Antibody mutations at the surface of CcmA

The target is the heme ABC exporter ATP-binding protein CcmA from Rickettsiales: MLTCSNISAVRNKKLLFSGLGFTIFNGSCLFIRGKNGIGKTSLLKIIANLIPKNSGDIFYNSINIKLALREFYQLIFYIGKTDVLDESCTVLKNLEFWGKLYDQEMNIPASIRTFDLEPYIHTKVYKLSQGFKQKVLLSRLLLCSAKIWLLDEPFNSLDYQAKDILVNLIKARCMQRGIVIIVDHDQNIKIENMSEINLQDFCNDQ

The starting antibody Fv, numbered sequentially along each chain: VH: DVQLQESGPGLVKPSQSLSLTCTVTGYSLSFIIYENWIRQFPGNKLEWMGYIRSNGNIVYNPSLKSRISITRDTSKNQFFLQLNSVTTEDTATYYCAIEILASQYWGQGTLVTVSA VL: DIVLTQSPTIMSVSPGEKVTLTCSASSSVNSLFFYWYQQKPGSSPKVWIYSAKFLASGVPARFSGSGSGTSYSLTISSMEAEDAASYFCLQTNRFSYTFGGGTKLELK

Predicted structure:
Amino acid sequence: MLTCSNISAVRNKKLLFSGLGFTIFNGSCLFIRGKNGIGKTSLLKIIANLIPKNSGDIFYNSINIKLALREFYQLIFYIGKTDVLDESCTVLKNLEFWGKLYDQEMNIPASIRTFDLEPYIHTKVYKLSQGFKQKVLLSRLLLCSAKIWLLDEPFNSLDYQAKDILVNLIKARCMQRGIVIIVDHDQNIKIENMSEINLQDFCNDQ
Amino acid sequence: DVQLQESGPGLVKPSQSLSLTCTVTGYSLSFIIYENWIRQFPGNKLEWMGYIRSNGNIVYNPSLKSRISITRDTSKNQFFLQLNSVTTEDTATYYCAIEILASQYWGQGTLVTVSA
Amino acid sequence: DIVLTQSPTIMSVSPGEKVTLTCSASSSVNSLFFYWYQQKPGSSPKVWIYSAKFLASGVPARFSGSGSGTSYSLTISSMEAEDAASYFCLQTNRFSYTFGGGTKLELK
Repeated sequence: MLTCSNISAVRNKKLLFSGLGFTIFNGSCLFIRGKNGIGKTSLLKIIANLIPKNSGDIFYNSINIKLALREFYQLIFYIGKTDVLDESCTVLKNLEFWGKLYDQEMNIPASIRTFDLEPYIHTKVYKLSQGFKQKVLLSRLLLCSAKIWLLDEPFNSLDYQAKDILVNLIKARCMQRGIVIIVDHDQNIKIENMSEINLQDFCNDQ
Repeated sequence: DVQLQESGPGLVKPSQSLSLTCTVTGYSLSFIIYENWIRQFPGNKLEWMGYIRSNGNIVYNPSLKSRISITRDTSKNQFFLQLNSVTTEDTATYYCAIEILASQYWGQGTLVTVSA
Repeated sequence: DIVLTQSPTIMSVSPGEKVTLTCSASSSVNSLFFYWYQQKPGSSPKVWIYSAKFLASGVPARFSGSGSGTSYSLTISSMEAEDAASYFCLQTNRFSYTFGGGTKLELK
């Protein structure tokens, strides 16, 4: 289980939120809701230990992640808003690069099948729609062995079928006793038995 | 645990239809996977028959295209094979198979004999 | 359609001997989409080697796979009794999957 205790975050000397606490058990999915600019991405990056928190502690299985960072990094996979596609290369070349980087080349065919990438695997990325680029980025979920997924606005630009694919991947990760934490502003996305927090509740807002 | 079980008649008469059900437990078919049918003839030759996906995409082996139908019922967590106008050459062990998060799962297979 | 040809159809091998099984494709196949399956009597096929060279979980280290283009092989460095089985190659593409005819590997 993953526990955030009394987390606060500061950006540009401005307090984004404070007093944030929650626990996520294995097999659970958590949605972080709130207005754009409220600090949702900062919270995900703090959990991923990509940026420092202002205060508080993060525990995995009751162990402070500071005491076991290497082990924690092997458990997490972060998908942010930043485009990491090499647009001058084909879809397949991008997948081959990530497959090699994550030591999961054997899973490239499954990633292609899951997101229906096959018609465009030899297409250079710059020729693709934003929605298709998003599917290529998300196909990396099949190229990792991480049990904790940290997903920043992963439903953006997806058509209905691709959204269903992603929902089912999240369910699959949870059924394998993983943890999925999702930043999303669209309240229409529902997953059975999901938990939510609204980051607005932890802001010093009038 | 994910498990697959084929079910249906073990004996079918020539010119009739062969109908099989794959029941999946431990996972929802609502989606992310290819739902496949494969058969194995006497003499061990394997033939991929076709697949269906949750987005409605269906692909059949061209040799079977005129006789085959693959469907599913996600509410029952089942998918189905129908093979029409069977002959004794359709005698085989029929397998269902799915893929979840790059892992493949096969049923134990069910022998279907086509004879008069 | 890509045709996969496996030869020989049956191979008898003594314990401890090196085994090489081959699979030839009628046209070039990307090795990422090429697989080996093992099947023992009474069981369904199991994926044994992913993407031409990656061993499936639980596969003994004496197995290896290699190849590209139109020529692929599965090698057992030292034959053991439990390795007696039928082995099938598979290529996948968007519109059809094609199995090889199989090689039955027997212990002498």

All structures and binding changes here are computed predictions, not measurements.

Problem: In what direction, if any, would heavy Asn55 to Ser, light Phe54 to Tyr and light Arg94 to Glu move binding?

Solution: Upward, by prediction. In CDR-L2, Tyr54 keeps phenylalanine's packing against target Glu105 and Met106, and its hydroxyl adds a hydrogen bond to Glu105. Light Glu94 trades contacts with target Glu118 and Pro119 for a hydrogen bond to His122, while heavy Ser55 only grazes the target. The credit cannot be divided, and all three enter the running best.

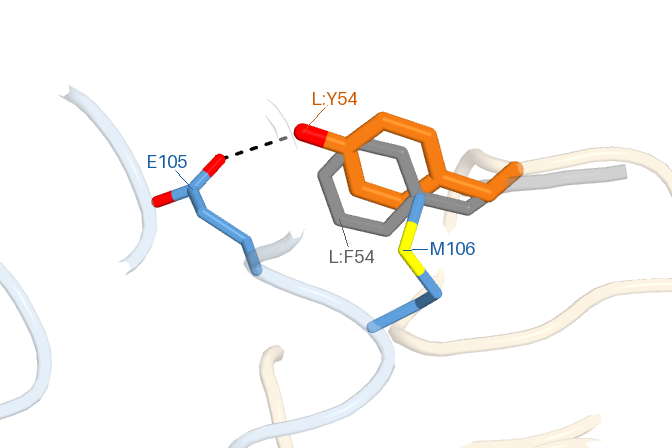
Light Phe54 to Tyr beside target Glu105 and Met106, with the old side chain gray, the new one orange and target residues blue. Only one of the repeated predictions is pictured each time, with dashes for its possible hydrogen bonds; the text counts only contacts that most of the models share.

Problem: Could heavy Arg53 to Thr and light Ser51 to Arg cost the binder some of its grip?

Solution: Yes, the predicted grip loosens greatly. Heavy position 53, in CDR-H2, loses most of its contact with target Asp116. Light Arg51 gains packing on target Glu105 and Met106 and a salt bridge to Glu105, so the contacts hardly explain so large a fall. Neither mutation is kept.

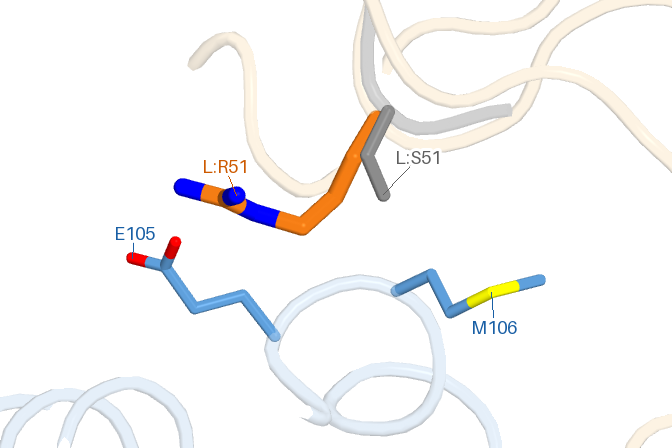
Light Ser51 to Arg beside target Glu105 and Met106.

Problem: Are heavy Tyr34 to Gly and heavy Arg53 to Tyr likely to make the binder stickier?

Solution: No, predicted binding is about unchanged. Glycine removes CDR-H1's tyrosine, which packed on target Arg113 and hydrogen-bonded to the backbone of Arg113 and Thr114. Tyr53 leaves target Asp116 to lie against Arg113 and Glu118, hydrogen-bonding to the latter. One ring may compensate for the other, and the running best stands.

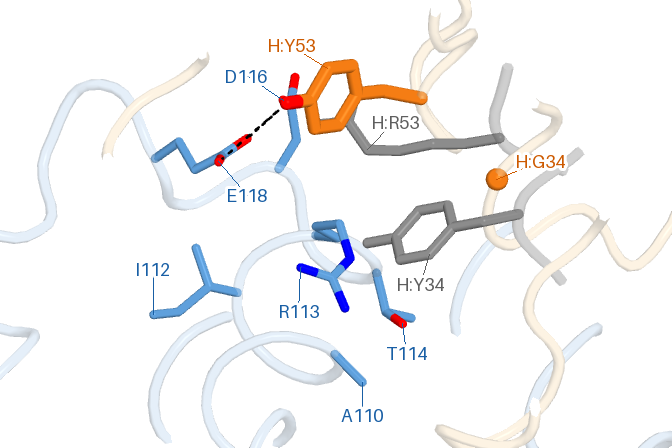
Heavy Arg53 to Tyr and Tyr34 to Gly near target Arg113, Thr114, Asp116 and Glu118.

Problem: Would dropping the candidate with heavy Asn57 to Ser, light Leu32 to Pro and light Tyr35 to Trp mean missing a better binder?

Solution: No, drop it; predicted binding declines steeply. Leu32 in CDR-L1 lies against target Glu96, Glu105 and Ile108, whereas proline reaches only Ile108 and may distort the loop. Light Trp35 settles more closely on target Pro109, evidently without making up the loss. Heavy position 57 makes no lasting contact either way.

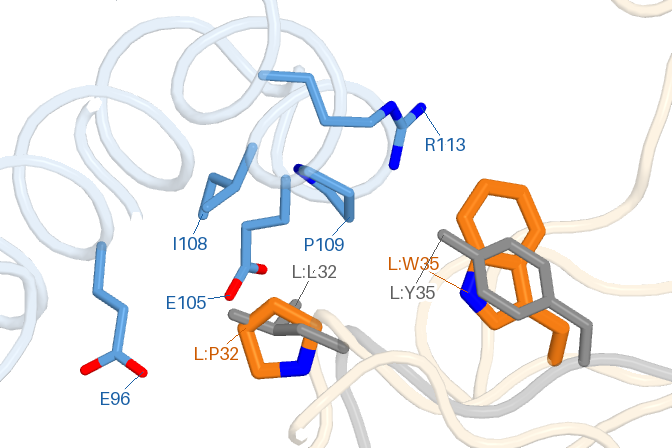
Light Leu32 to Pro and Tyr35 to Trp near target Glu96, Glu105, Ile108 and Pro109.

Problem: Do light Phe33 to Ile, Tyr50 to Glu and Lys53 to Thr undermine what the running best does well?

Solution: Yes, predicted binding weakens. Phe33 covers target Leu92, Pro109 and Ile112, but isoleucine retains only Pro109. Framework Tyr50 rests on target Met106, which glutamate merely brushes, and Thr53 loses a faint touch on target Glu105. These nonpolar surfaces seem to favor broad rings, so the old residues stay.

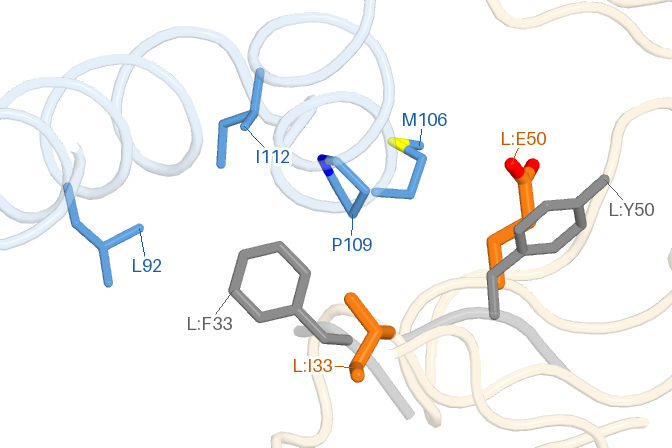
Light Phe33 to Ile and Tyr50 to Glu near target Leu92, Met106, Pro109 and Ile112.

Problem: What is the binding outcome of light Leu32 to Arg with light Tyr54 to Met?

Solution: A predicted reduction. Arg32 forms salt bridges with target Glu96 and Glu105, though it stops packing on Glu105. Met54 keeps the tyrosine's packing but loses its hydrogen bond to Glu105. The new charge pairs may not repay that loss and the cost of shedding water. Both mutations are discarded.

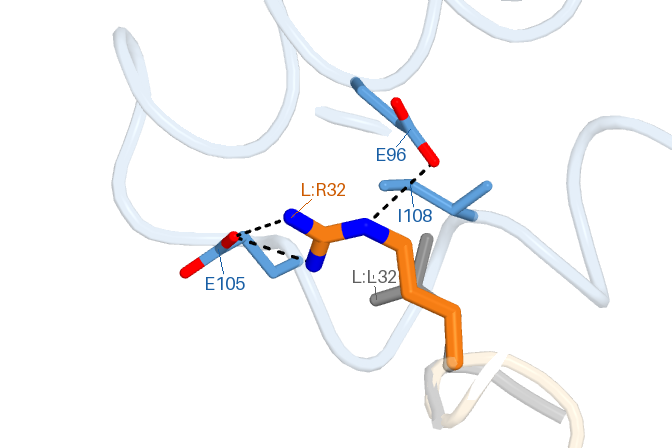
Light Leu32 to Arg among target Glu96, Glu105 and Ile108.

Problem: Which way, if any, would heavy Tyr34 to Ser and heavy Ser54 to Met move binding?

Solution: Upward, in the prediction. In CDR-H2, Met54 reaches target Ile165, a nonpolar contact that serine lacked. Ser34 gives up the tyrosine's contacts with target Arg113 and Thr114, but heavy Ile33 and Arg53 now pack on Arg113. Heavy Ile32 meanwhile leaves the target. The gain may reflect this rearrangement as well as the methionine, and both mutations join the running best.

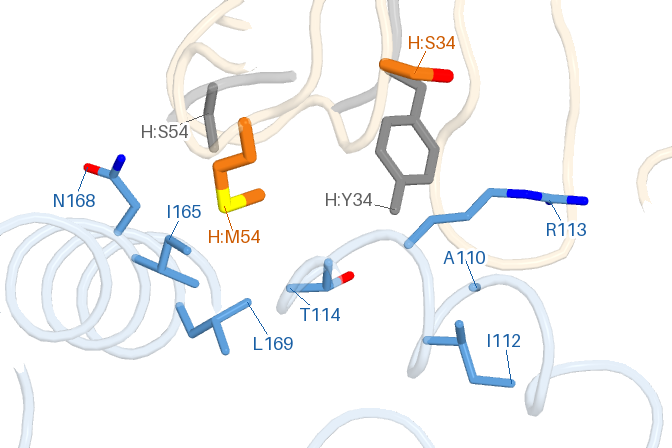
Heavy Ser54 to Met and Tyr34 to Ser near target Arg113, Thr114 and Ile165.

Problem: Could heavy Arg53 to Pro and heavy Ser55 to Asn cost the binder some grip?

Solution: Yes, the modelled grip loosens. Arg53 by now forms salt bridges with target Asp116 and Glu118; proline loses both and scarcely meets Arg113. Asn55 keeps serine's hydrogen bond to target Asp116 but loses its packing and backbone hydrogen bond with Gln161. Heavy Asn57 also releases Asp116, suggesting a disturbed loop. The running best is retained.

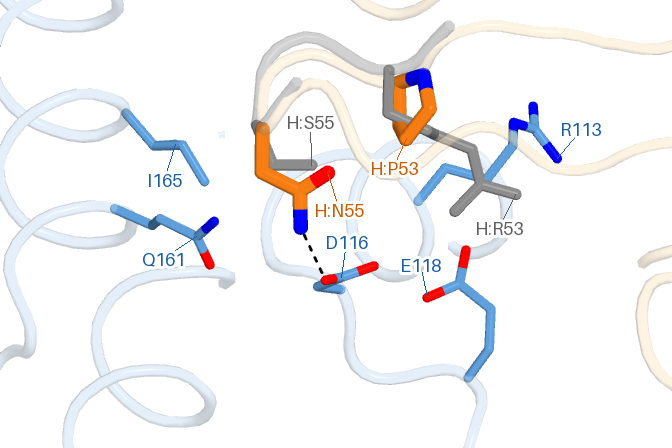
Heavy Ser55 to Asn and Arg53 to Pro near target Arg113, Asp116, Glu118 and Gln161.

Problem: Are heavy Arg53 to Thr, Glu99 to Asp and Leu101 to Tyr likely to make the binder stickier?

Solution: No, likely much the same, by prediction. Thr53 swaps the salt bridges for a hydrogen bond to target Asp116 and removes a positive charge beside target Arg113. In CDR-H3, the shorter Asp99 loses the salt bridge to Arg113, while Tyr101 keeps target Leu142 but not Asn107. Relief from repulsion may offset these losses. Nothing is carried forward.

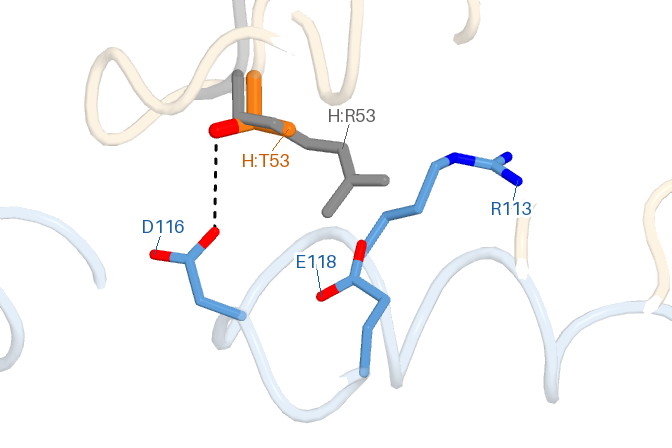
Heavy Arg53 to Thr near target Arg113, Asp116 and Glu118.

Problem: Would leaving out heavy Ala102 to Pro with light Tyr97 to Trp mean missing a better binder?

Solution: No, it is predicted to bind about the same, and it is set aside. Pro102, which has no backbone amide hydrogen, loses alanine's backbone hydrogen bond to target Asn107. In CDR-L3, Trp97 replaces a hydrogen bond to target Arg113 with packing. Heavy Leu101 gains contact with target Ala110, perhaps helping the balance.

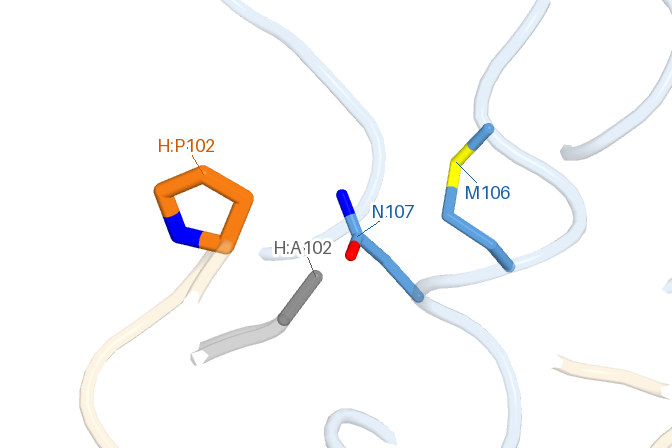
Heavy Ala102 to Pro beside target Met106 and Asn107.

Problem: Do light Phe95 to His and light Tyr97 to Trp undermine the running best?

Solution: No, the candidate keeps pace in the prediction, without replacing it. His95 loses phenylalanine's packing on target Glu118, and Trp97 again trades a hydrogen bond for packing on target Arg113. Either large aromatic seems tolerable at position 97.

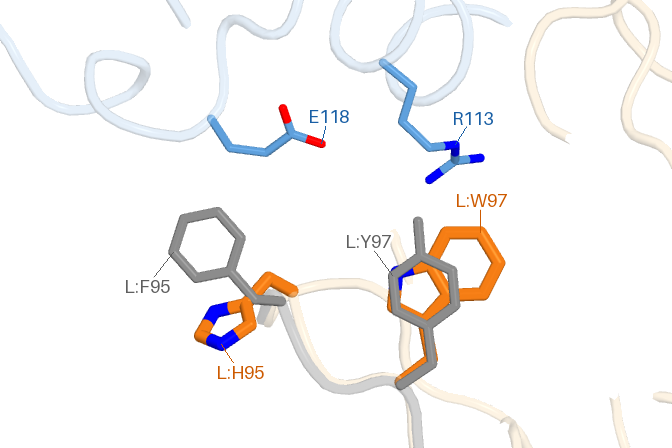
Light Tyr97 to Trp and Phe95 to His near target Arg113 and Glu118.

Problem: What is the binding outcome of heavy Ile32 to Val with heavy Arg53 to Leu?

Solution: A predicted improvement. Leu53 surrenders the salt bridges to target Asp116 and Glu118 but keeps the packing on Arg113, without setting a like charge beside it. Neutrality alone seems insufficient, since candidates with threonine, tyrosine or proline here brought no gain. Neither residue at position 32 holds a steady contact, though an indirect effect is possible. Both mutations enter the running best.

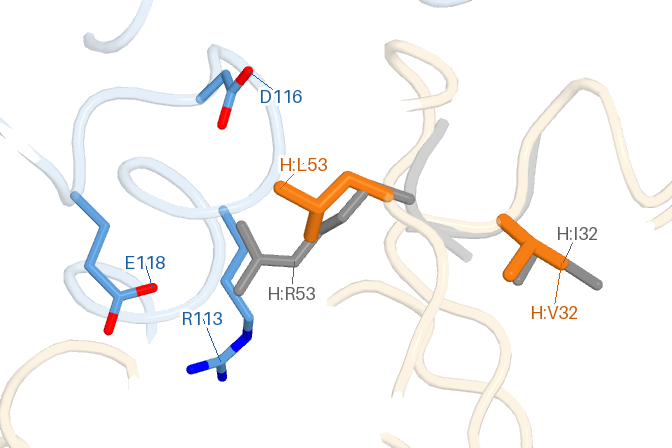
Heavy Arg53 to Leu and Ile32 to Val near target Arg113, Asp116 and Glu118.

Problem: In what direction, if any, would heavy Tyr51 to Arg, light Ser51 to Tyr and light Thr92 to Asn move binding?

Solution: Downward, by prediction. Heavy Arg51 gains a salt bridge to target Glu118 but puts positive charge near Arg113 again, and light Tyr97 loses its hydrogen bond there. Light Tyr51 adds packing on target Met106 and Pro109 and a hydrogen bond to the Met106 backbone, while Asn92 remains peripheral. Repulsion may outweigh the gains, and none is kept.

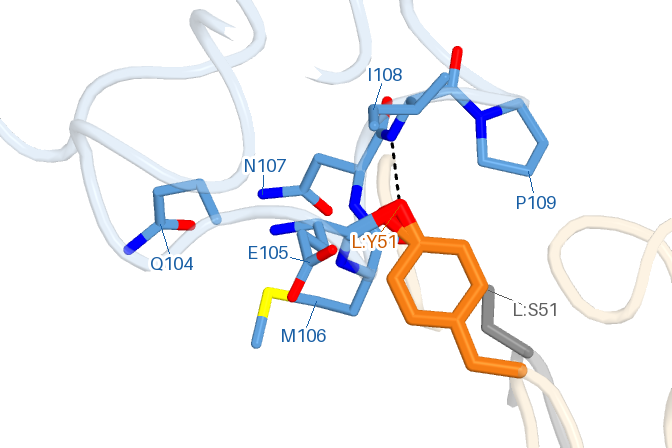
Light Ser51 to Tyr near target Glu105, Met106 and Pro109.

Problem: Could heavy Asn57 to Leu, light Ser51 to Tyr and light Phe95 to Lys cost the binder some grip?

Solution: Yes, the predicted grip loosens. Leucine cannot make Asn57's hydrogen bond to target Asp116. Lys95 still lies against target Glu118 but loses the backbone hydrogen bond, and Tyr51 now packs only on target Glu105. The lost polar contacts are a plausible cause, and the running best stands.

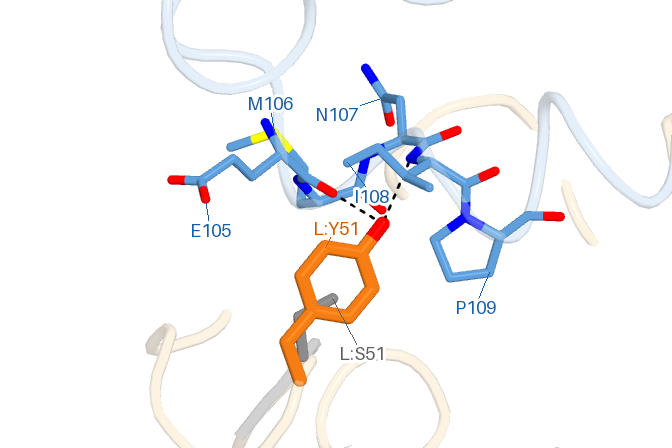
Light Ser51 to Tyr near target Glu105 and Met106.

The best design overall carries heavy Val32, Ser34, Leu53, Met54 and Ser55 with light Tyr54 and Glu94. It has a confidently modelled interface and is predicted to bind far better than the start: VH: DVQLQESGPGLVKPSQSLSLTCTVTGYSLSFVISENWIRQFPGNKLEWMGYILMSGNIVYNPSLKSRISITRDTSKNQFFLQLNSVTTEDTATYYCAIEILASQYWGQGTLVTVSA VL: DIVLTQSPTIMSVSPGEKVTLTCSASSSVNSLFFYWYQQKPGSSPKVWIYSAKYLASGVPARFSGSGSGTSYSLTISSMEAEDAASYFCLQTNEFSYTFGGGTKLELK

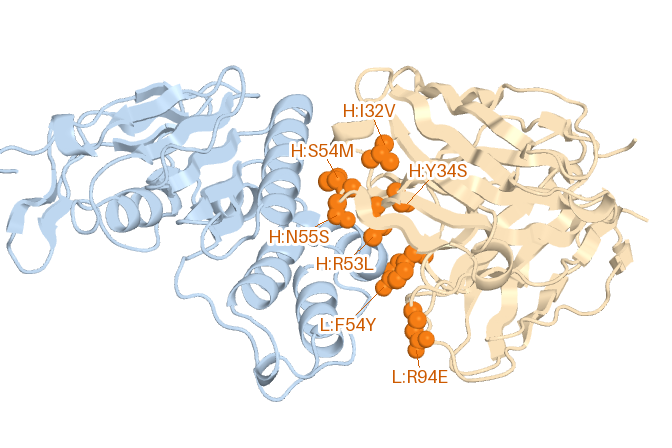
The whole final complex, with the target pale blue, the binder pale orange and side chains that differ from the start as orange spheres.

The predictions favor surrounding target Arg113 with nonpolar packing from heavy Ile33 and Leu53, a salt bridge from heavy Glu99 and a hydrogen bond from light Tyr97. Target Asp116 suits small polar partners, heavy Ser55 and Asn57, while heavy Met54 and Phe31 cover the helix bearing target Ile165 and Met175. Along target Glu105 to Ile112, the favored residues are light Leu32 and the rings of light Phe33, Tyr50 and Tyr54, the last with its hydroxyl on Glu105.

The predictions discourage positive charge beside target Arg113, proline at light 32 or heavy 53, and a larger residue at light 51, although each is tested only alongside other mutations. Every candidate that introduces an arginine gains a salt bridge yet is predicted to bind worse, so close packing and well-placed neutral hydrogen bonds look the better choice for this target.